Reshaping a nanobody against a Rossellomorea GGDEF domain protein

The surface this nanobody covered was mostly helical, with a little strand and loop alongside. It belonged to a GGDEF domain-containing protein from Rossellomorea, possibly just one domain of it, and it mixed acidic side chains with tyrosines and arginines. Every structure and outcome described here was computed, and none was measured.

Target sequence: MKEKVDRELVILANQDDLTGVLNRRAFTRSAEEFVRHNEKGMQHSFLLFDVDHFKQINDTYGHLAGDQVLQDMSTTIQGQLTDKDLFGRYGGDEFAILLVDKGIEASNRFTEQLISSLHSTKSTVPYQVSIGITTFETSTLEELYACCDEALYEAKKAGRNQFKRW

Starting nanobody: QVQLQESGGGLVQPGGSLRLSCAASGSISSLHYMGWYRQAPGKQREPVAISPHRRDPEYAEPVKGRFTISRDNAQNKVYLQMNSLKPEDTAVYYCWLDRHYLASESWGQGTQVTVSS

This is the structural model for those sequences.
Amino acid sequence: MKEKVDRELVILANQDDLTGVLNRRAFTRSAEEFVRHNEKGMQHSFLLFDVDHFKQINDTYGHLAGDQVLQDMSTTIQGQLTDKDLFGRYGGDEFAILLVDKGIEASNRFTEQLISSLHSTKSTVPYQVSIGITTFETSTLEELYACCDEALYEAKKAGRNQFKRW
Amino acid sequence: QVQLQESGGGLVQPGGSLRLSCAASGSISSLHYMGWYRQAPGKQREPVAISPHRRDPEYAEPVKGRFTISRDNAQNKVYLQMNSLKPEDTAVYYCWLDRHYLASESWGQGTQVTVSS
């Protein structure tokens, strides 16, 4: 009884209501703790991304369709993550992933497969994402976000539906 | 640690204008979200205007077209221009900063805006 109630309270406090991924508070807390205590020469990667033209999807198909896009995307991506990876929603259509123990080549392959998976999803409304990536051994969450934000901006300028590396 | 201080509140007649200013005393970054919330007597604090990084400002529905948020990151300031004020706009207005990438908020002490004939 108590353990089941405690688990529901943790889910409500740490998970995004719509998608079930980490909410912004839980993601940033876990990512900051990982980066702060991560030692050694292992490489990790940080991804920041959003749904291309998400406002237009909502305006054209309604907010329920937009919600379904976010849910479909989140479920598809969660199927490609390990239990060590972090996946969270910053709000709206903005999401982040911390890929543990994936350097430049591994994160490139992951991201290419992610984009391909979303093109073949079962969603009734087709959608695409743009992604900013950086790979690190030692950093801060602020630096990771700033680098990926810039790369994401460049992916959008280059035509969307792609990733750019910082 | 960022500290926020509002100014520019006061008493104004319906249809009038006020300009609120908020000065940050610590370092701020272009990545920070900044904005204004308000709290009327007996109500919960609600968002009024948000200036996010790289995106257009967002406004609460009751103030769209009447209020304009602007920011000067070089001087660590954010402003709220309030036009066509109504009695329903009477509230304490709070400056707000969110380190979006850390989910960490900072709040000012608030400035009273009263719209009354």
């Amino acid at each position: 009884m108590k353990e089941k109630v405690d688990r529901e309270l943790v889910i409500l406090a740490n998970q995004d209501d719509l998608t079930g991924v980490l909410n912004r508070r839980a993601f940033t807390r876990s990512a900051e703790e990982f980066v702060r205590h991560n030692e050694k020469g292992m490489q990790h990667s940080f991804l920041l991304f959003d749904v291309d033209h998400f406002k237009q999807i909502n305006d054209t198909y309604g907010h329920l369709a937009g919600d379904q896009v976010l849910q479909d995307m989140s479920t598809t991506i969660q199927g490609q993550l390990t239990d060590k990876d972090l996946f969270g929603r910053y709000g709206g259509d903005e999401f982040a992933i911390l890929l543990v123990d994936k350097g430049i080549e591994a994160s490139n392959r992951f991201t290419e497969q992610l984009i391909s998976s979303l093109h073949s999803t079962k969603s009734t409304v087709p959608y695409q994402v743009s992604i900013g990536i950086t790979t690190f051994e030692t950093s801060t969450l602020e630096e990771l976000y700033a680098c990926c934000d810039e790369a994401l901006y460049e992916a959008k300028k280059a035509g969307r539906n792609q990733f750019k590396r910082w | 640690q960022v500290q926020l201080q509002e100014s520019g509140g006061g008493l104004v007649q319906p249809g009038g204008s006020l300009r609120l200013s908020c000065a940050a005393s610590g370092s701020i970054s272009s990545l920070h979200y900044m904005g204004w919330y308000r709290q009327a007597p007996g109500k919960q604090r609600e968002p009024v205007a948000i200036s996010p990084h790289r995106r257009d400002p967002e406004y609460a529905e009751p103030v769209k077209g009447r209020f304009t948020i602007s920011r000067d990151n070089a001087q660590n300031k954010v402003y709220l221009q309030m036009n066509s004020l109504k009695p329903e706009d009477t509230a304490v207005y709070y400056c707000w900063l969110d380190r979006h990438y850390l989910a960490s908020e900072s709040w000012g002490q608030g400035t009273q805006v009263t719209v009354s004939s």

Residues are numbered sequentially along each chain, without an antibody numbering scheme. All three binding loops reached the target: CDR1 through L31, CDR2 through H53, R54 and R55, and CDR3 through D98 and residues 100 to 103. At each step a script altered the working design, meaning the best one so far, and the variant was compared with it.

Step 1 was D98L, at a CDR3 aspartate that formed a salt bridge with the target's R24. The variant ranked far lower and was dropped. It could not be placed reliably on the target, but leucine has no charge to offer an arginine, so the lost pairing was the likely cause.

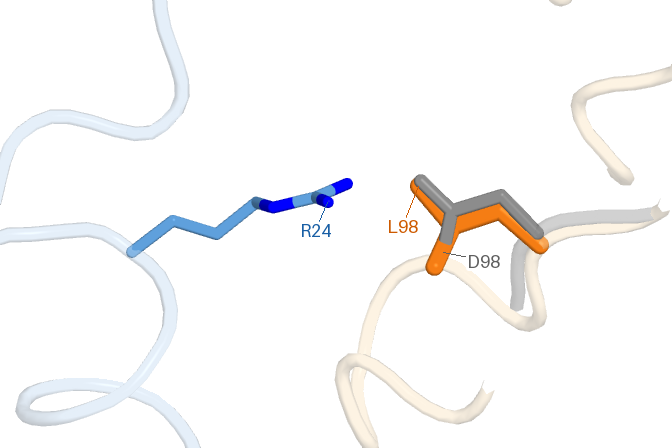
D98L laid onto the earlier pose beside target R24, with the old side chain in gray, the new one in orange and target residues in blue. These views use one predicted model apiece and draw its polar contacts as dashes; the text follows the consensus of the predictions, so the two can differ.

Step 2, Y101F, removed the hydroxyl from a CDR3 tyrosine. That residue lay against target E142 and Y145, hydrogen bonded to E142, and used its backbone to bond to target Y90. Predicted affinity was lower, and the tyrosine stayed. With the variant's position uncertain, one possible explanation was that a bulky ring beside a glutamate fitted less well when it offered no hydrogen bond.

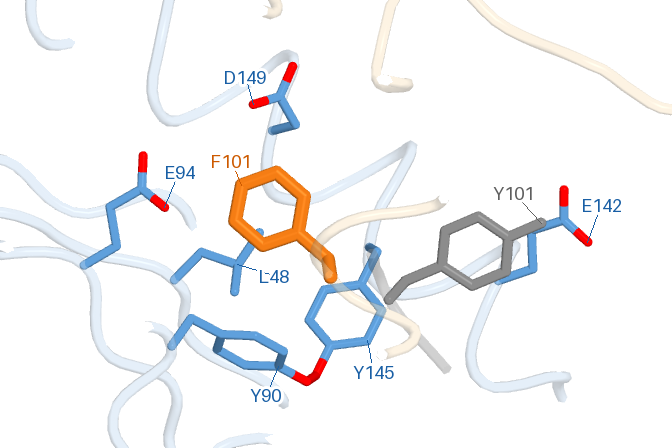
Y101F among target residues including Y90, E142 and Y145.

In step 3, H100E replaced a CDR3 histidine that hydrogen bonded to the target's R24 and E94 and rested against its Y90 and Y145. This was expected to hurt badly and was discarded. No dependable binding arrangement emerged. Glutamate might have suited R24, but it probably brought a negative charge too near E94, and it had no ring for the tyrosines.

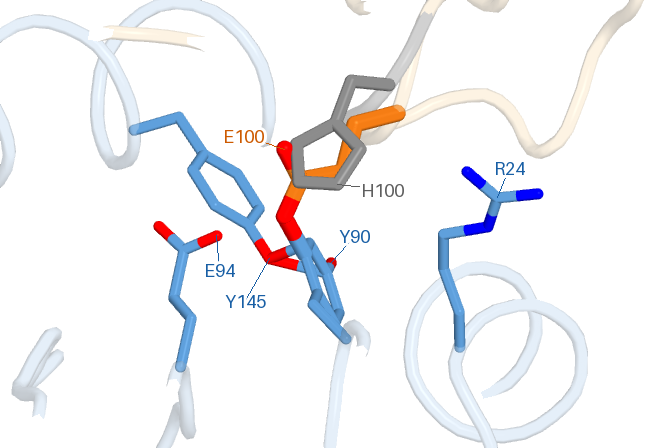
H100E with target R24, Y90, E94 and Y145.

Step 4 was A103Q, which lengthened a small CDR3 side chain sitting against target R24. It ranked far lower, so alanine remained. The prediction did not settle on a placement, though a shortage of room for glutamine was a reasonable guess.

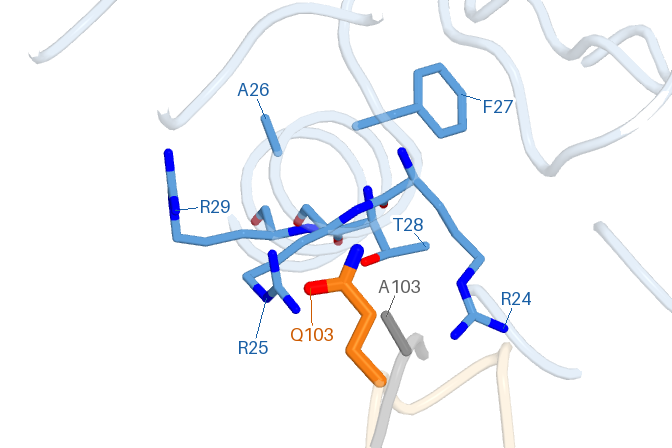
A103Q laid onto the earlier pose, alongside target residues R24 through R29.

Step 5 moved to CDR1 with L31V, where the leucine touched the target's Y145 and A146. Predicted affinity was much lower, and the substitution was set aside. The modelled complex was too uncertain to read. Valine is shorter than leucine and branches closer to the backbone, and either difference could have spoiled the fit against the helix.

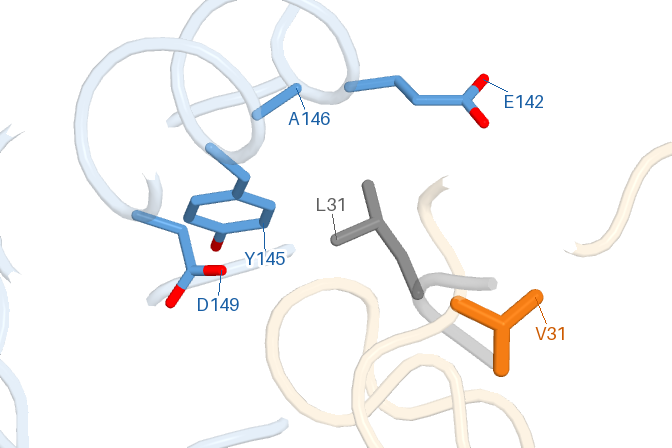
L31V near target E142, Y145, A146 and D149.

Step 6, L31I, exchanged the same leucine, with its contacts to target Y145 and A146, for its isomer. This ranked lower, a milder loss than with valine, and leucine was kept. Again there was no trustworthy placement. Together the two results suggested that hydrophobicity was not enough here, and that reach and branching both mattered.

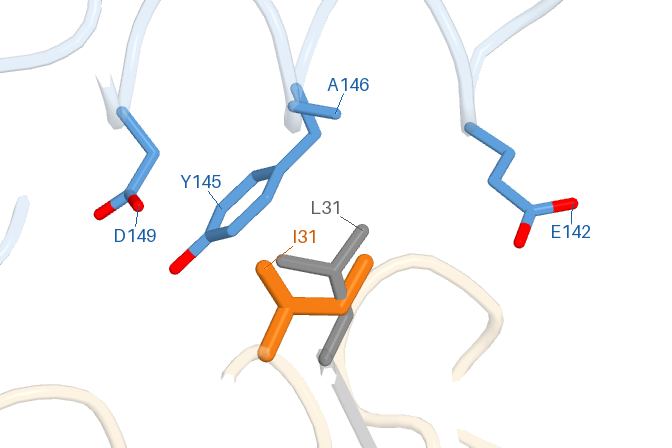
L31I near target E142, Y145, A146 and D149.

Step 7 was R55T, at a CDR2 arginine that formed salt bridges with target D50 and D93. The substitution was expected to hurt and was not adopted. Its new contacts could not be established, but a short, neutral threonine presumably could not replace a long, positive side chain between two aspartates.

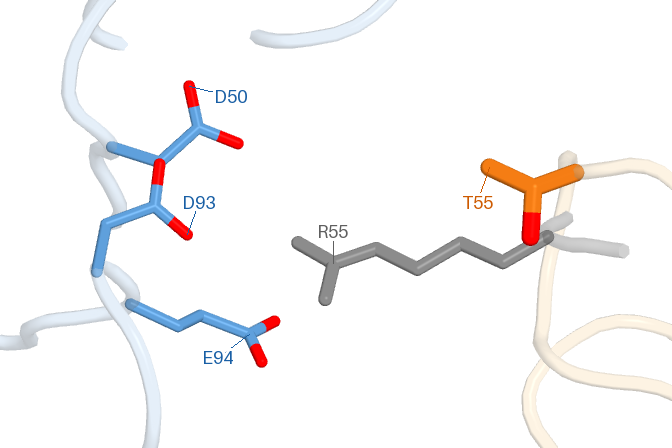
R55T with target D50, D93 and E94.

Step 8, H100W, put a larger ring in place of the histidine that met target R24, Y90, E94 and Y145. It ranked higher and became the working design. Tryptophan kept a hydrogen bond to E94 and the contacts with both tyrosines, while lying against R24 and bonding to it through the backbone. Its broad indole ring probably filled the site better while still supplying a hydrogen bond donor, two things glutamate could not do.

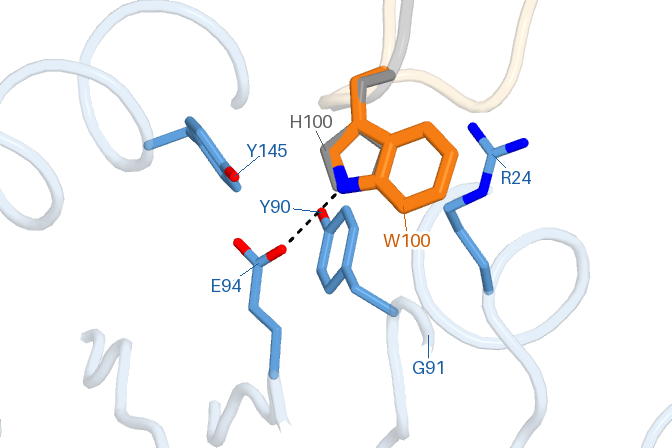
H100W surrounded by target R24, Y90, G91, E94 and Y145.

Step 9, Y101A, cut back the tyrosine that touched target E142 and Y145 and hydrogen bonded to E142 and Y90. Predicted affinity was higher, and A101 joined W100 in the working design. Alanine retained the backbone bond to Y90 and still touched E142 and Y145. Meanwhile the nanobody's R99 gained a salt bridge with E142, and its L102 came into contact with the same glutamate. Removing the ring may have opened E142 to these neighbors, whereas phenylalanine had kept the bulk and lost the hydroxyl. The comparison was imperfect, since phenylalanine was tried before W100 was present.

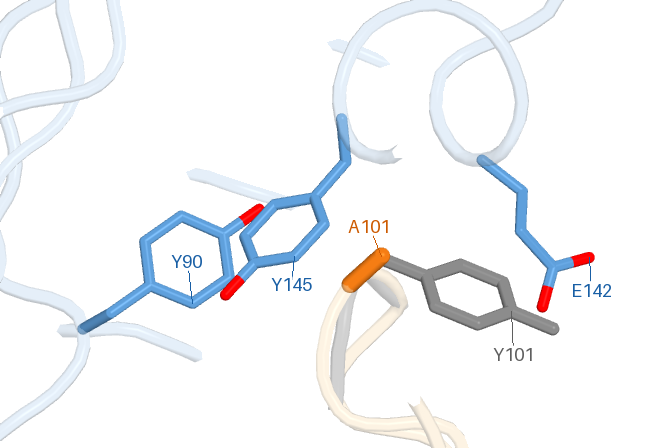
Y101A with target Y90, E142 and Y145.

Step 10 combined H32Y+D56P+L102I+S104T. In CDR3, L102 lay against target E32, L141 and E142 and made a backbone hydrogen bond to target T28. H32 in CDR1 only grazed E142, while D56 in CDR2 and S104 in CDR3 had no lasting contact with the target. The combination ranked higher, and all four substitutions were carried forward. I102 kept the packing but not the bond to T28, Y32 remained marginal, and P56 and T104 made no consistent contact. The nanobody's R55 regained its salt bridge with target D93, which had lapsed along the way. These contacts did not clearly explain the gain, and no single substitution could be credited.

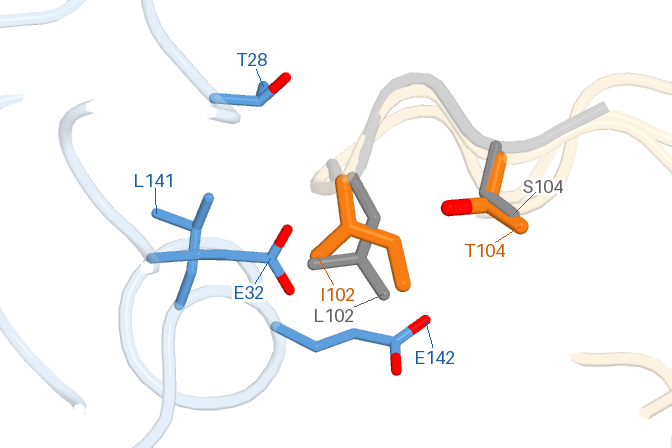
L102I and S104T with target T28, E32, L141 and E142.

Step 11 combined H53I+R54Y+D98Y+A103V. In CDR2, H53 touched and hydrogen bonded to target D149, while R54 formed a salt bridge with D149 and leaned on target Y153. In CDR3, D98 paired with target R24, and A103 sat against R24 and T28. The variant ranked far lower and was dropped. It had no reliable placement. Losing several polar interactions at once was a plausible cause, although this step could not divide the blame.

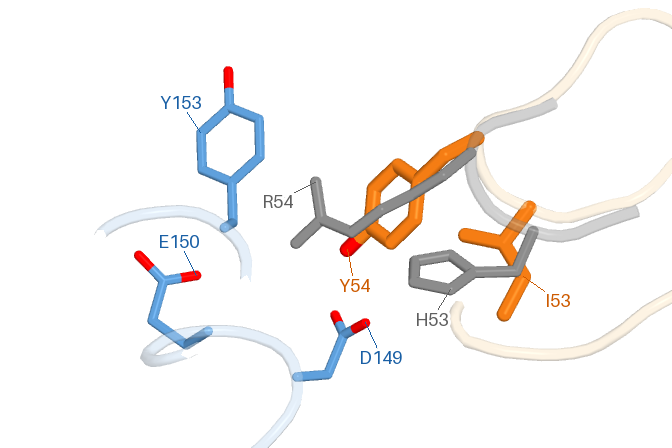
R54Y and H53I laid onto the earlier pose, with target D149, E150 and Y153.

Step 12 tested A103V alone, at the alanine resting on target R24 and T28. Predicted affinity was far lower, and alanine stayed. Valine touched R24 and R25 of the target and no longer met T28, while the nanobody's R55 ended up near target K156, another positive charge. As with glutamine, the likely problem was bulk in a tight spot, which here may have shifted the binder.

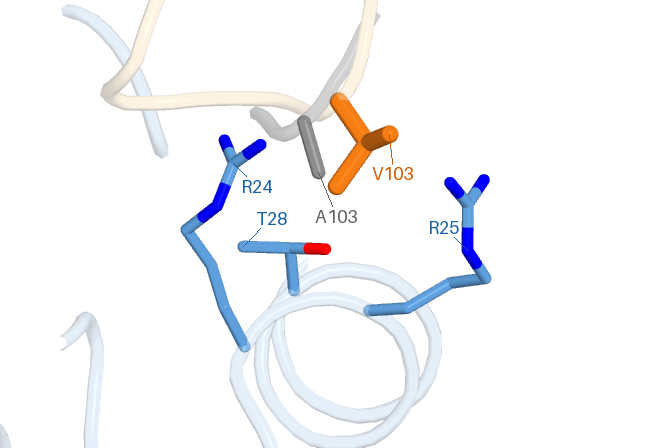
A103V beside target R24, R25 and T28.

Step 13 was R54T, at the CDR2 arginine that paired with target D149 and lay against Y153. It ranked lower and was not kept. Threonine made no persistent contact, and the neighboring H53 of the nanobody lost its packing against D149. Arginine's length and charge probably helped hold this part of the loop against the helix.

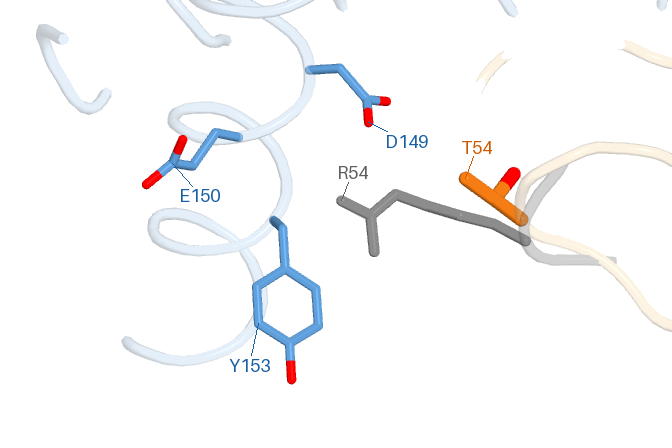
R54T with target D149, E150 and Y153.

Step 14, R99M, replaced the CDR3 arginine that formed a salt bridge with target E142. This was expected to hurt, leaving the working design unchanged. Methionine only brushed the target's R24 and E142, and the nanobody's H53 again lost its packing on target D149. A long side chain without the positive charge was apparently insufficient.

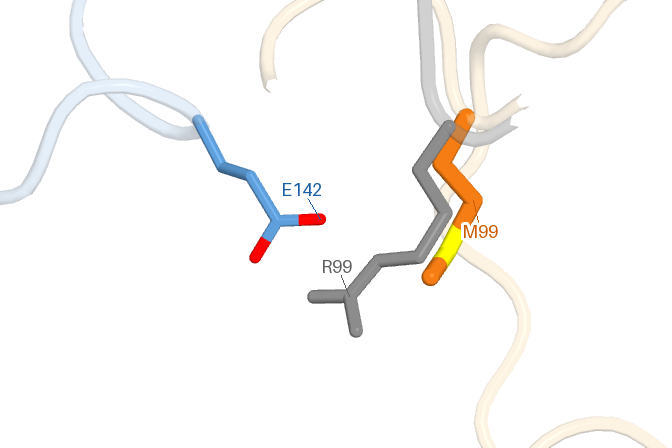
R99M beside target E142.

Step 15 combined L31F+Y32H+W100Y+A103V. By then L31 touched target A146 and D149, and Y32 skimmed target E142. W100 engaged the target's R24, Y90, E94 and Y145, and A103 met its R24 and T28. Predicted affinity was much lower, and the set was discarded. No clear binding arrangement was found. Because A103V alone had caused a large drop, the result said little about the other three substitutions.

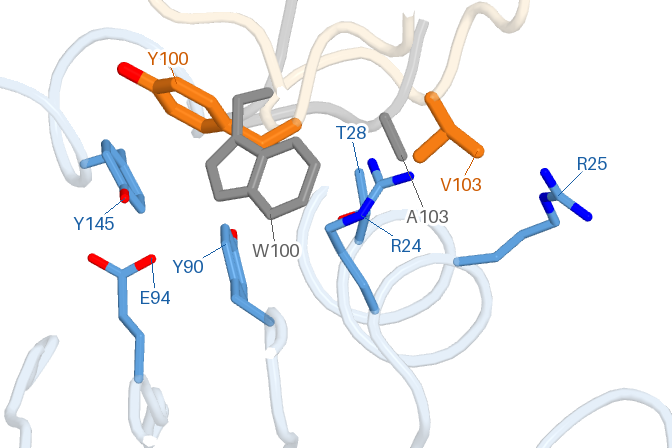
W100Y and A103V with target R24, R25, T28, Y90, E94 and Y145.

Step 16 was D98Q, which put a neutral amide in place of the aspartate paired with target R24. It ranked far lower and was rejected. The variant's position on the target was unresolved. With polar glutamine and hydrophobic leucine both faring badly, the negative charge seemed the most likely requirement.

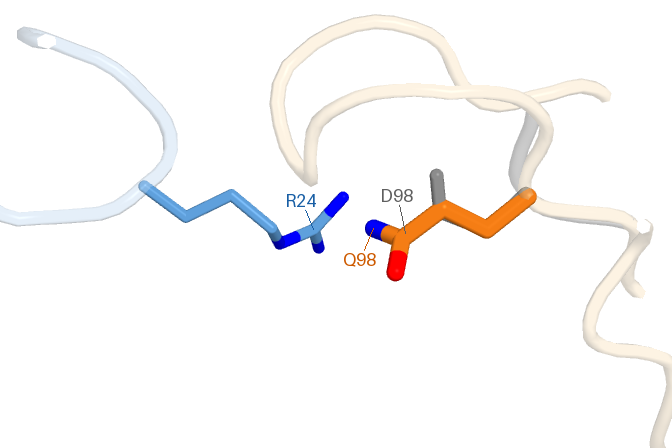
D98Q laid onto the earlier pose beside target R24.

The best design overall was the one from step 10, carrying H32Y+D56P+H100W+Y101A+L102I+S104T. It ranked far higher than the starting nanobody, and its interface was predicted with confidence.

Final nanobody: QVQLQESGGGLVQPGGSLRLSCAASGSISSLYYMGWYRQAPGKQREPVAISPHRRPPEYAEPVKGRFTISRDNAQNKVYLQMNSLKPEDTAVYYCWLDRWAIATESWGQGTQVTVSS

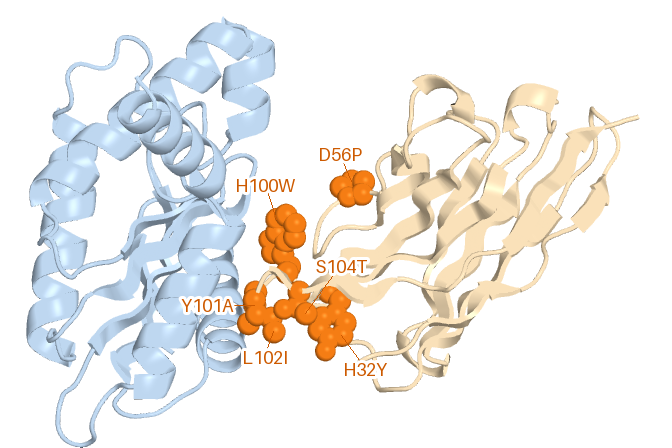
The whole final complex, with the target in pale blue, the nanobody in pale orange and the side chains that differ from the start as orange spheres.

Against this target, the predictions favored a CDR3 with one large ring and small residues nearby. Position 100 did best with tryptophan, which could lie against target R24, Y90 and Y145 while hydrogen bonding to E94. Alanine was preferred at 101, where the backbone supplied the bond to target Y90, and at 103, close against target R24 and T28. Leucine suited position 31, and both leucine and isoleucine at 102 reached target E32 and L141.

Around that core, the predictions favored complementary charges: the binder's D98 for target R24, R99 for target E142, R54 for target D149 and R55 for target D93. The binder's H53 added a hydrogen bond to D149, though it was never varied alone. The changes to avoid, by these predictions, were neutralizing any of those four charged residues, placing an acid at 100, using phenylalanine in place of tyrosine at 101, putting valine or isoleucine at 31, and enlarging the alanine at 103.